The target is bacterial biotin carboxylase, or possibly one domain of it: MKQVAANMAGTVFKVLVQAGDVVTAGQDLIVLESMKMEIPFAAEGAGKVAEVKVQVGDFVNEGDILVVLEE

The starting binder is a nanobody: QVQLVETGGGSVQAGDSLTLSCAASERISSNYLIGWYRQVPGKEREPVAALLVRKGETNYADSVEGRFTISRDNAKNTMYLRMSSLKPEDTAVYYCAAISLIISADNPSYWGQGTQVTVSS

This is the structural model for those sequences.
Amino acid sequence: MKQVAANMAGTVFKVLVQAGDVVTAGQDLIVLESMKMEIPFAAEGAGKVAEVKVQVGDFVNEGDILVVLEE
Amino acid sequence: QVQLVETGGGSVQAGDSLTLSCAASERISSNYLIGWYRQVPGKEREPVAALLVRKGETNYADSVEGRFTISRDNAKNTMYLRMSSLKPEDTAVYYCAAISLIISADNPSYWGQGTQVTVSS
Repeated sequence: MKQVAANMAGTVFKVLVQAGDVVTAGQDLIVLESMKMEIPFAAEGAGKVAEVKVQVGDFVNEGDILVVLEE
Repeated sequence: QVQLVETGGGSVQAGDSLTLSCAASERISSNYLIGWYRQVPGKEREPVAALLVRKGETNYADSVEGRFTISRDNAKNTMYLRMSSLKPEDTAVYYCAAISLIISADNPSYWGQGTQVTVSS
């Protein structure tokens, strides 16, 4: 299991994956909004989404867990 | 390990212009958001301007829009913040940052040490 954490504060604008999805390296998982910019954050490597821990509208801080992946 | 070094800070009068530079020790890839943040003592650090390297998209905090411009010179590995029509409320320590868009220990985010900008009326 690998936890995917936010690298900055922001508001969750989009959630692009759901539990059970298979993702690849560089695939966008979550879009945060900060400074009126939509900022996509991507997976480092391939994996299967075990859990999505946030939803659209949530405020997150740096270090908050967004997604859990099975590797 | 990337190092970011801000230069160009100083004391100016309201209405003046000032350009900050942020030199990176190596090239910042398209996997980063690069930007400027500022901090007034006793307050939290706030975003000022950002450049999404992958798309070339820029945006600004409302308080600086129309007055500040972020830009980058890839050949010099240097980011800039051109500040015009400066106001006393722009007084702060300015930080440049490279924030990783890929979440892992192998793609860390980087912060500079800051440069003081002081705007007198």

The site is formed by several target strands and their connecting loops. The nanobody's CDR2 and nearby framework meet target Met35, Lys36 and Met37. Its CDR3 lies against target Val4, Ala5, Asn7, Met8, Phe41 and Glu44, and pairs its backbone with that of target Ala42.

All structures and binding outcomes here are computed, not measured. Residues are numbered sequentially along each chain, not by an antibody scheme. Every edit is to the binder, and each mutant is made from and compared with the running best, initially the starting nanobody.

What happens on changing glutamate 57 to alanine, isoleucine 102 to tyrosine and serine 104 to histidine? Glu57 rests on target Met37, and the other two meet target Glu44, Ser104 with a hydrogen bond.

Predicted affinity falls sharply. Ala57 hardly reaches Met37, and His104 contacts target Val4, Glu44 and Leu69 without the hydrogen bond. Tyr102 keeps Glu44 and adds a backbone hydrogen bond to target Asn7. The losses may outweigh the gains, but no edit can be singled out.

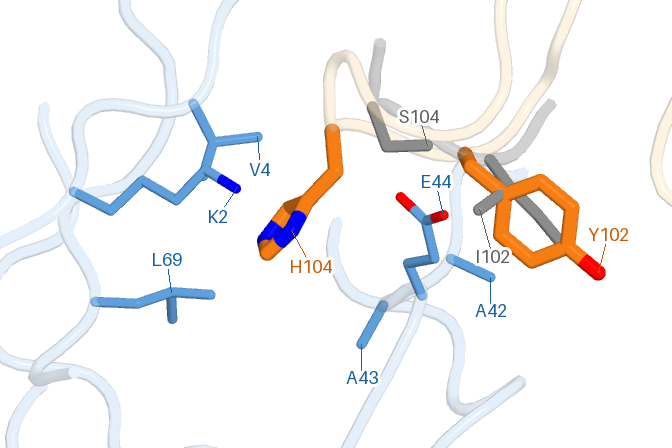
Serine 104 to histidine and isoleucine 102 to tyrosine near target Val4, Glu44 and Leu69, with old side chains gray, new ones orange and target residues blue. These views use one predicted model apiece and draw its polar contacts as dashes; some don't hold up in repeat predictions, and the text doesn't count them.

How does a mutant fare with arginine 54 to tryptophan, glutamate 57 to isoleucine and leucine 101 to threonine? Arg54 grazes target Asp28 and Pro40, Glu57 contacts target Met37, and Leu101 lies against target Phe41 while bonding to the target backbone at Ala42.

It ranks worse. Trp54 settles on Pro40, but Ile57 only brushes Met37, and Thr101 keeps the backbone bond while losing Phe41. Threonine may be too short and polar to cover that ring, although the other edits could contribute.

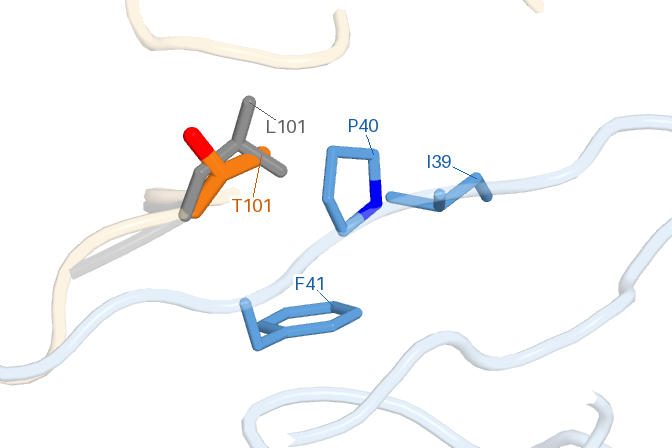
Leucine 101 to threonine beside target Ile39, Pro40 and Phe41.

What about alanine 50 to leucine, leucine 101 to alanine and isoleucine 102 to phenylalanine? The original residues touch target Met35, Phe41 and Glu44, respectively.

Predicted affinity is lower. Leu50 adds target Met37, and Phe102 adds target Ala42 and a backbone hydrogen bond to target Asn7. However, Ala101 loses Phe41, and binder Glu65 loses its salt bridge to target Lys36. Shortening the side chain at 101 is again a plausible cost.

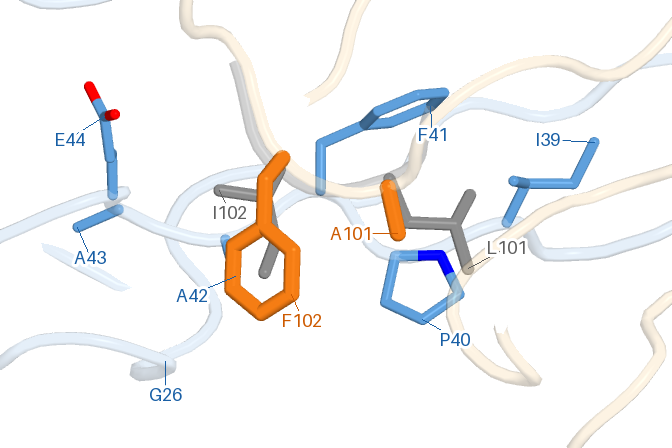
Isoleucine 102 to phenylalanine and leucine 101 to alanine along target Phe41, Ala42 and Glu44.

What follows from leucine 52 to phenylalanine, glutamate 57 to phenylalanine and serine 100 to glutamine? Leu52 and Glu57 both lean on target Met37, while Ser100 has a backbone hydrogen bond with target Asn7.

The predicted effect is strongly negative. The mutant cannot be placed reliably on the target, so its contacts are unknown. Two aromatic rings might crowd Met37, but that is conjecture.

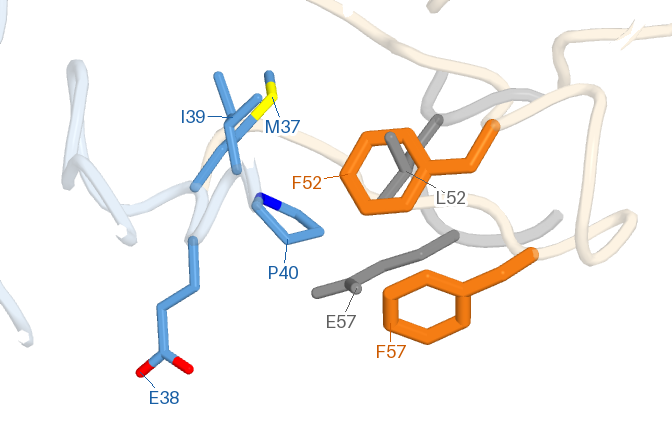
Leucine 52 to phenylalanine and glutamate 57 to phenylalanine near target Met37 through Pro40.

Does changing aspartate 106 to glutamate matter? This CDR3 residue sits close to target Glu44, which shares its negative charge.

Predicted affinity is about the same, and the edit is not kept. Glu106 makes only glancing contact with Glu44. The side chain is longer but still acidic, which may explain why so little changes.

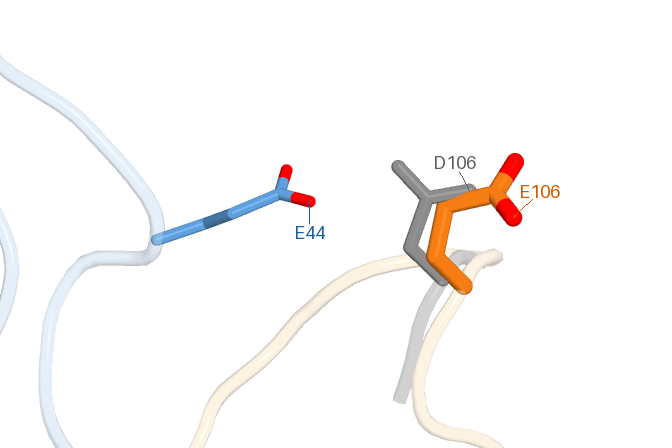
Aspartate 106 to glutamate beside target Glu44.

How does leucine 52 to arginine compare? In CDR2, Leu52 presses against target Met37.

This edit is expected to hurt. Arg52 leaves Met37 and merely skims target Pro40, while binder Leu33 loses target Met8. A long, charged side chain is probably a poorer partner than leucine for nonpolar methionine.

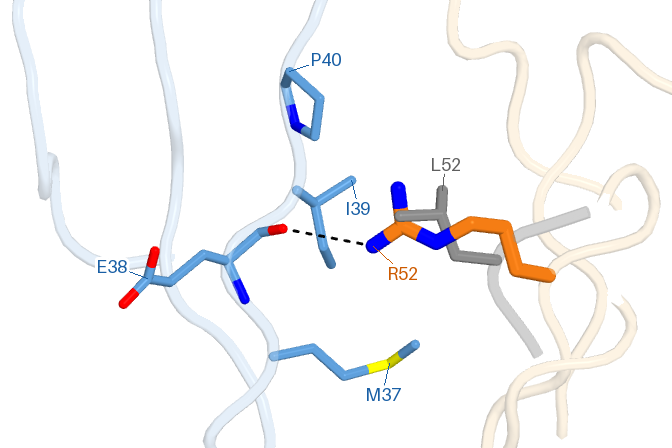
Leucine 52 to arginine near target Met37 and Pro40.

What comes of arginine 54 to serine, alanine 105 to glutamate and serine 109 to proline? Arg54 lightly touches target Asp28 and Pro40, Ala105 has no lasting partner, and Ser109 just reaches target Asn7.

Predicted affinity rises, and this mutant becomes the running best. Pro109 sits against target Asn7 and Glu62, Glu105 grazes target Lys2 and Gln3, and Ser54 has no stable contact. Binder Leu33 loses target Met8 here too, so that contact seems dispensable. Proline may add packing and stiffen CDR3, though its share of the gain is not isolated.

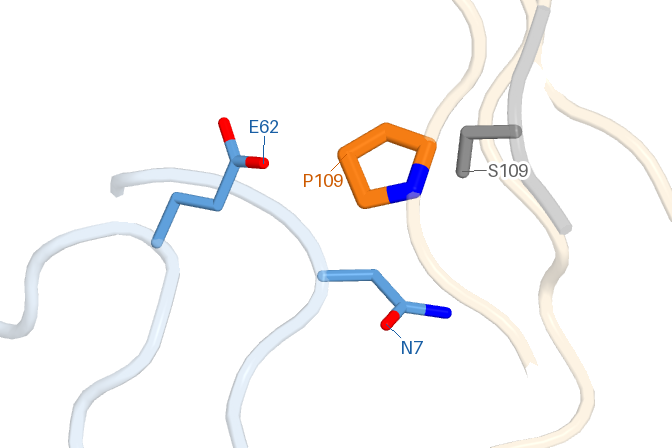
Serine 109 to proline beside target Asn7 and Glu62.

With Ser54, Glu105 and Pro109 carried forward, what does isoleucine 102 to threonine do? Ile102 lies alongside target Glu44.

The mutant ranks about level, so isoleucine stays. Thr102 maintains the same contact, suggesting that this spot beside a charged residue does not require a large hydrophobic group.

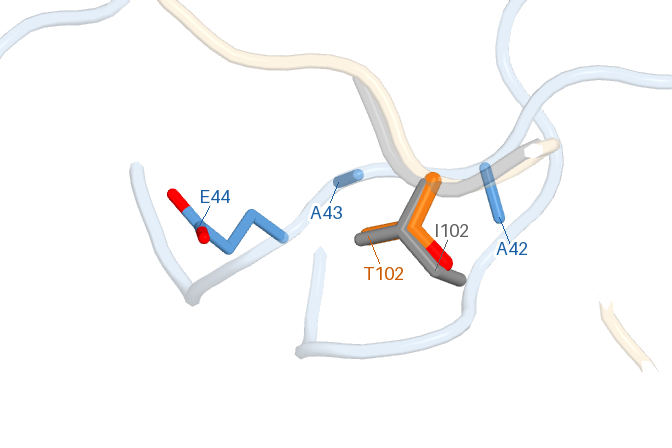
Isoleucine 102 to threonine near target Ala42, Ala43 and Glu44.

Where does a mutant rank with leucine 52 to tyrosine, isoleucine 103 to asparagine and asparagine 107 to leucine? Leu52 now only brushes target Met37. Ile103 covers target Val4, Ala5 and Phe41 and pairs with the backbone of target Ala42, while Asn107 has a backbone hydrogen bond with target Asn7.

It ranks far worse, and no dependable binding arrangement emerges. Placing a polar amide in the hydrophobic patch under position 103 is a likely penalty, but the other edits may share responsibility.

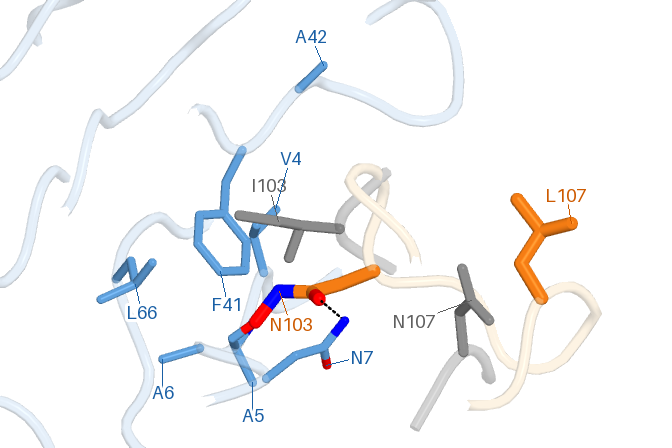
Isoleucine 103 to asparagine and asparagine 107 to leucine near target Val4, Asn7 and Phe41.

What if the only edit is isoleucine 103 to leucine? The old side chain occupies that same patch of target Val4, Ala5 and Phe41.

Predicted affinity is higher, and Leu103 joins the running best. It retains Val4, Phe41 and the backbone bond to target Ala42, while trading Ala5 for target Asn7. The two side chains are nonpolar isomers, so shape is the likely reason: branching farther from the backbone may fit this surface better.

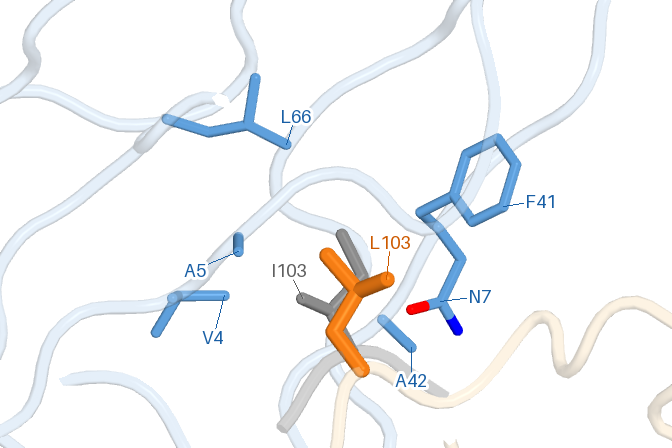
Isoleucine 103 to leucine among target Val4, Ala5, Asn7 and Phe41.

What is the effect of leucine 52 to phenylalanine, leucine 101 to tryptophan and aspartate 106 to tryptophan? The leucines contact target Met37 and Phe41, respectively, and Asp106 lies near target Glu44.

Predicted affinity falls steeply. The modelled placement is too uncertain to give contacts. The interface may lack room for so much aromatic bulk, although this mutant cannot show where.

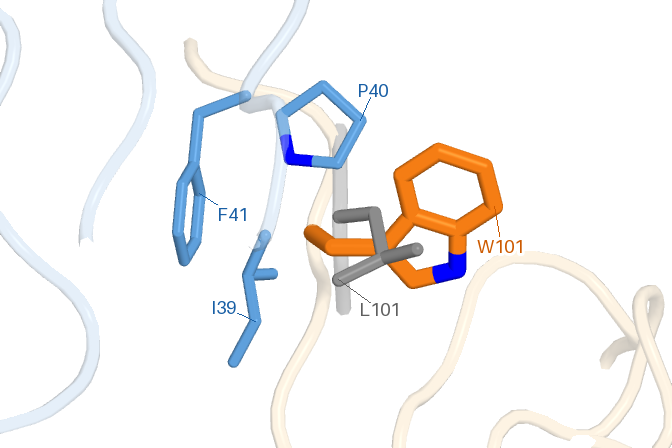
Leucine 101 to tryptophan beside target Ile39, Pro40 and Phe41.

How do leucine 52 to phenylalanine, isoleucine 102 to threonine and serine 104 to arginine work together? Leu52 meets target Met37, while Ile102 and Ser104 touch target Glu44, the serine also hydrogen bonding to it.

The combination is expected to hurt. Arg104 forms a salt bridge with Glu44, and Thr102 stays in contact, but Phe52 shifts to target Ile39. Binder Glu57 loses Met37, and binder Glu65 loses target Lys36. Since Thr102 was neutral earlier, the cost probably comes from Phe52 or Arg104. A new salt bridge does not guarantee a better prediction.

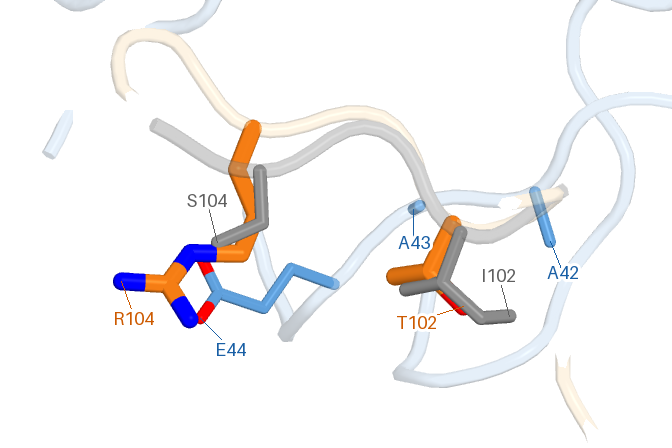
Isoleucine 102 to threonine and serine 104 to arginine near target Ala42 through Glu44.

And serine 104 to threonine, by itself? Ser104 both touches target Glu44 and hydrogen bonds to it.

Predicted affinity is essentially unchanged, and serine is retained. Thr104 touches Glu44 without the bond, while small gains and losses occur elsewhere. Either the bond contributes little, as is common for exposed ones, or those shifts compensate.

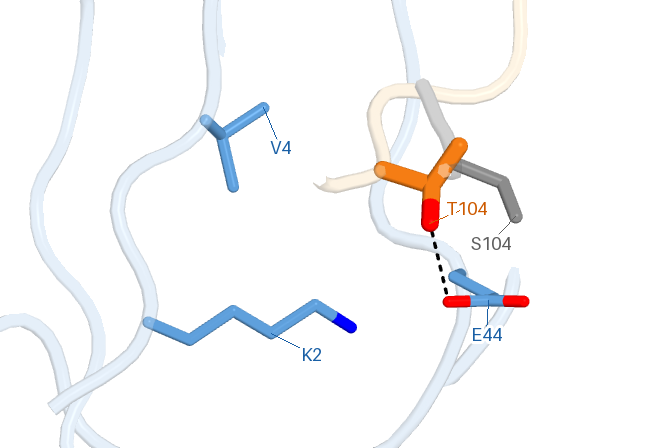
Serine 104 to threonine near target Lys2, Val4 and Glu44.

What does leucine 101 to tryptophan do alone? Leu101 rests on target Phe41 and pairs its backbone with target Ala42.

The mutant ranks far worse. Trp101 preserves the backbone bond but loses Phe41, just as threonine and alanine did. With smaller and larger replacements all missing that ring, the position appears to suit a nonpolar side chain of about leucine's size.

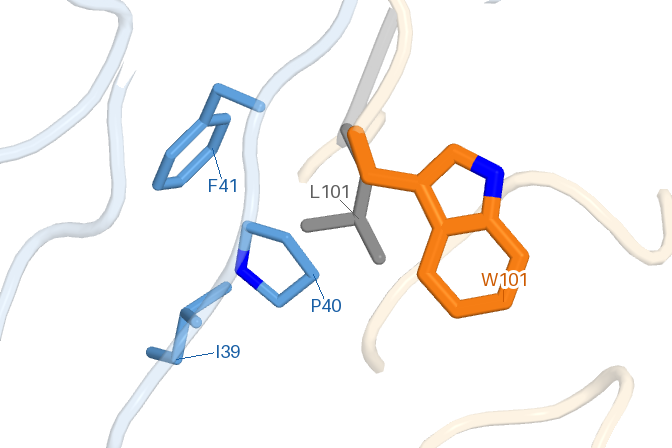
Leucine 101 to tryptophan with target Ile39, Pro40 and Phe41.

What results from leucine 52 to phenylalanine, serine 100 to tyrosine and proline 109 to leucine? Leu52 contacts target Met37, Ser100 has its backbone bond with target Asn7, and Pro109 touches target Asn7 and Glu62.

The predicted effect is negative. Tyr100 keeps the bond, but Phe52 moves to target Pro40 and Leu109 gives up Glu62. Binder Ala50, Glu57 and Glu65 also lose contacts along target Met35 to Met37. Disruption there may outweigh the new packing by binder Leu103 and Glu105.

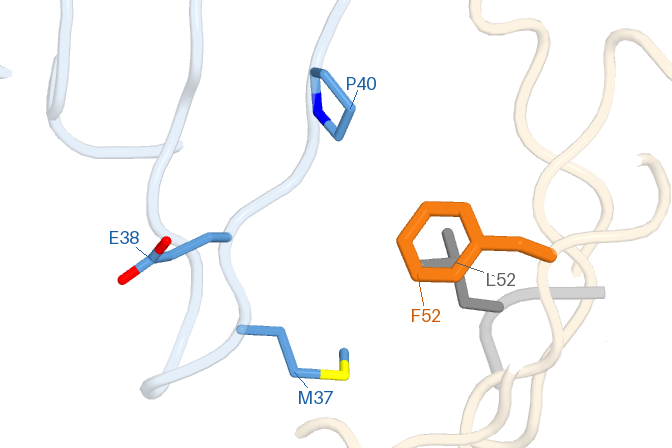
Leucine 52 to phenylalanine near target Met37, Glu38 and Pro40.

How does the prediction respond to isoleucine 99 to methionine, isoleucine 102 to methionine and proline 109 to serine? Ile99 lies on target Asn7 and Met8, Ile102 on target Glu44, and Pro109 on target Asn7 and Glu62.

Predicted affinity falls. Met99 retains only Met8, Met102 shifts to target Ala42, and Ser109 has no persistent partner. Binder Leu103 also leaves Asn7. Reduced packing by CDR3 could be the cause, consistent with a useful role for Pro109 without proving one.

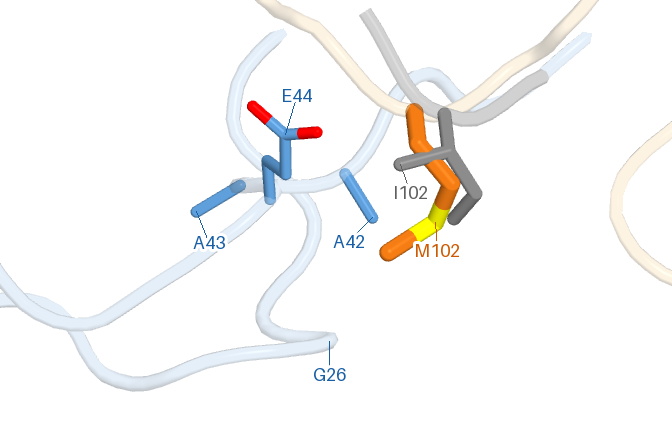
Isoleucine 102 to methionine near target Ala42 and Glu44.

What about isoleucine 99 to phenylalanine, glutamate 105 to glutamine and proline 108 to arginine? Ile99 contacts target Asn7 and Met8, whereas the other two have no consistent contact.

This mutant ranks better and becomes the running best. Phe99 keeps both partners, Gln105 rests against target Lys2, and Arg108 has no regular partner. Binder Leu33 gains target Met35, binder Leu101 gains target Ile39, and binder Tyr60 forms a backbone hydrogen bond with target Lys36. Losses include binder Asn59's hydrogen bond to Met35 and binder Glu65's salt bridge. The whole interface may sit more favorably, but the contacts do not reveal which edit is responsible.

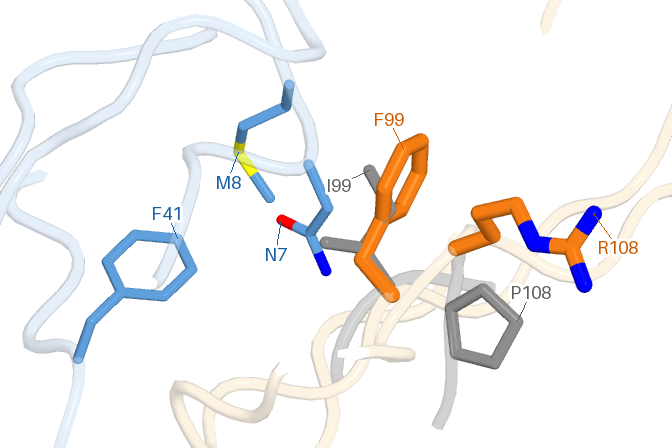
Isoleucine 99 to phenylalanine and proline 108 to arginine, shown with target Asn7, Met8 and Phe41.

What does leucine 52 to aspartate do on this background? Leu52 is now in only faint contact with target Met37 and Glu38.

Predicted affinity is lower, so leucine stays. Asp52 still grazes Met37, and binder Leu33 gains contact with it, so the contacts explain little. A carboxylate may be unfavorable beside a nonpolar methionine and an acidic glutamate.

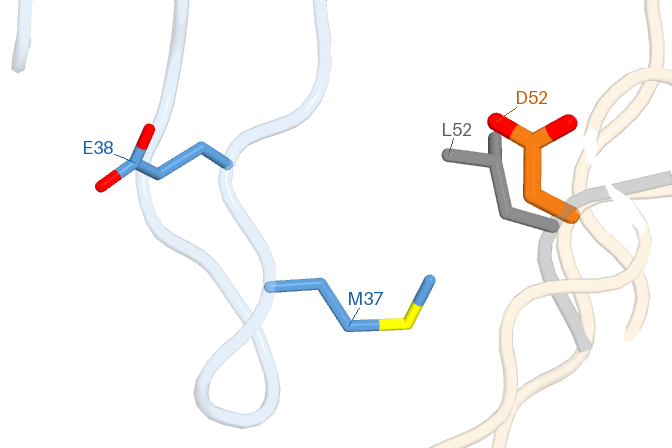
Leucine 52 to aspartate beside target Met37 and Glu38.

The best design overall has this sequence: QVQLVETGGGSVQAGDSLTLSCAASERISSNYLIGWYRQVPGKEREPVAALLVSKGETNYADSVEGRFTISRDNAKNTMYLRMSSLKPEDTAVYYCAAFSLILSQDNRPYWGQGTQVTVSS

It carries arginine 54 to serine, isoleucine 99 to phenylalanine, isoleucine 103 to leucine, alanine 105 to glutamine, proline 108 to arginine and serine 109 to proline. It ranks far better than the start, and its interface is predicted with confidence.

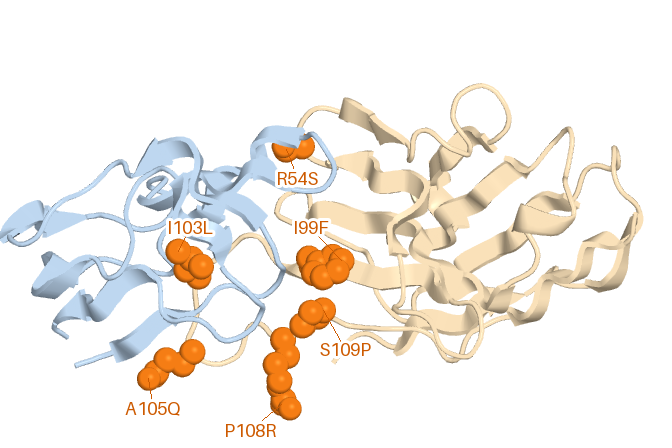
The final complex, with the target pale blue, the binder pale orange and side chains that differ from the start as orange spheres.

Against this target, the predictions favor a CDR3 that pairs its backbone with target Ala42 through binder positions 101 and 103, with leucine at both to cover target Phe41 and its nonpolar neighbors. They also favor designs with binder Phe99 and Pro109 around target Asn7, though each arrived with other edits. Near target Glu44, threonine at binder 102 or 104 and glutamate at 106 make little difference.

Across target Met35 to Met37, the favored design keeps nonpolar contacts from binder Leu33, Pro47 and Ala50, packing from binder Glu57 and Asn59, and a salt bridge from binder Asp62 to target Lys36. Leucine remains the preferred residue at binder 52: either charge ranks worse, as does every mutant containing an aromatic there. The predictions also argue against tryptophan at binder 101 and, less directly, against shrinking that side chain or making 103 polar.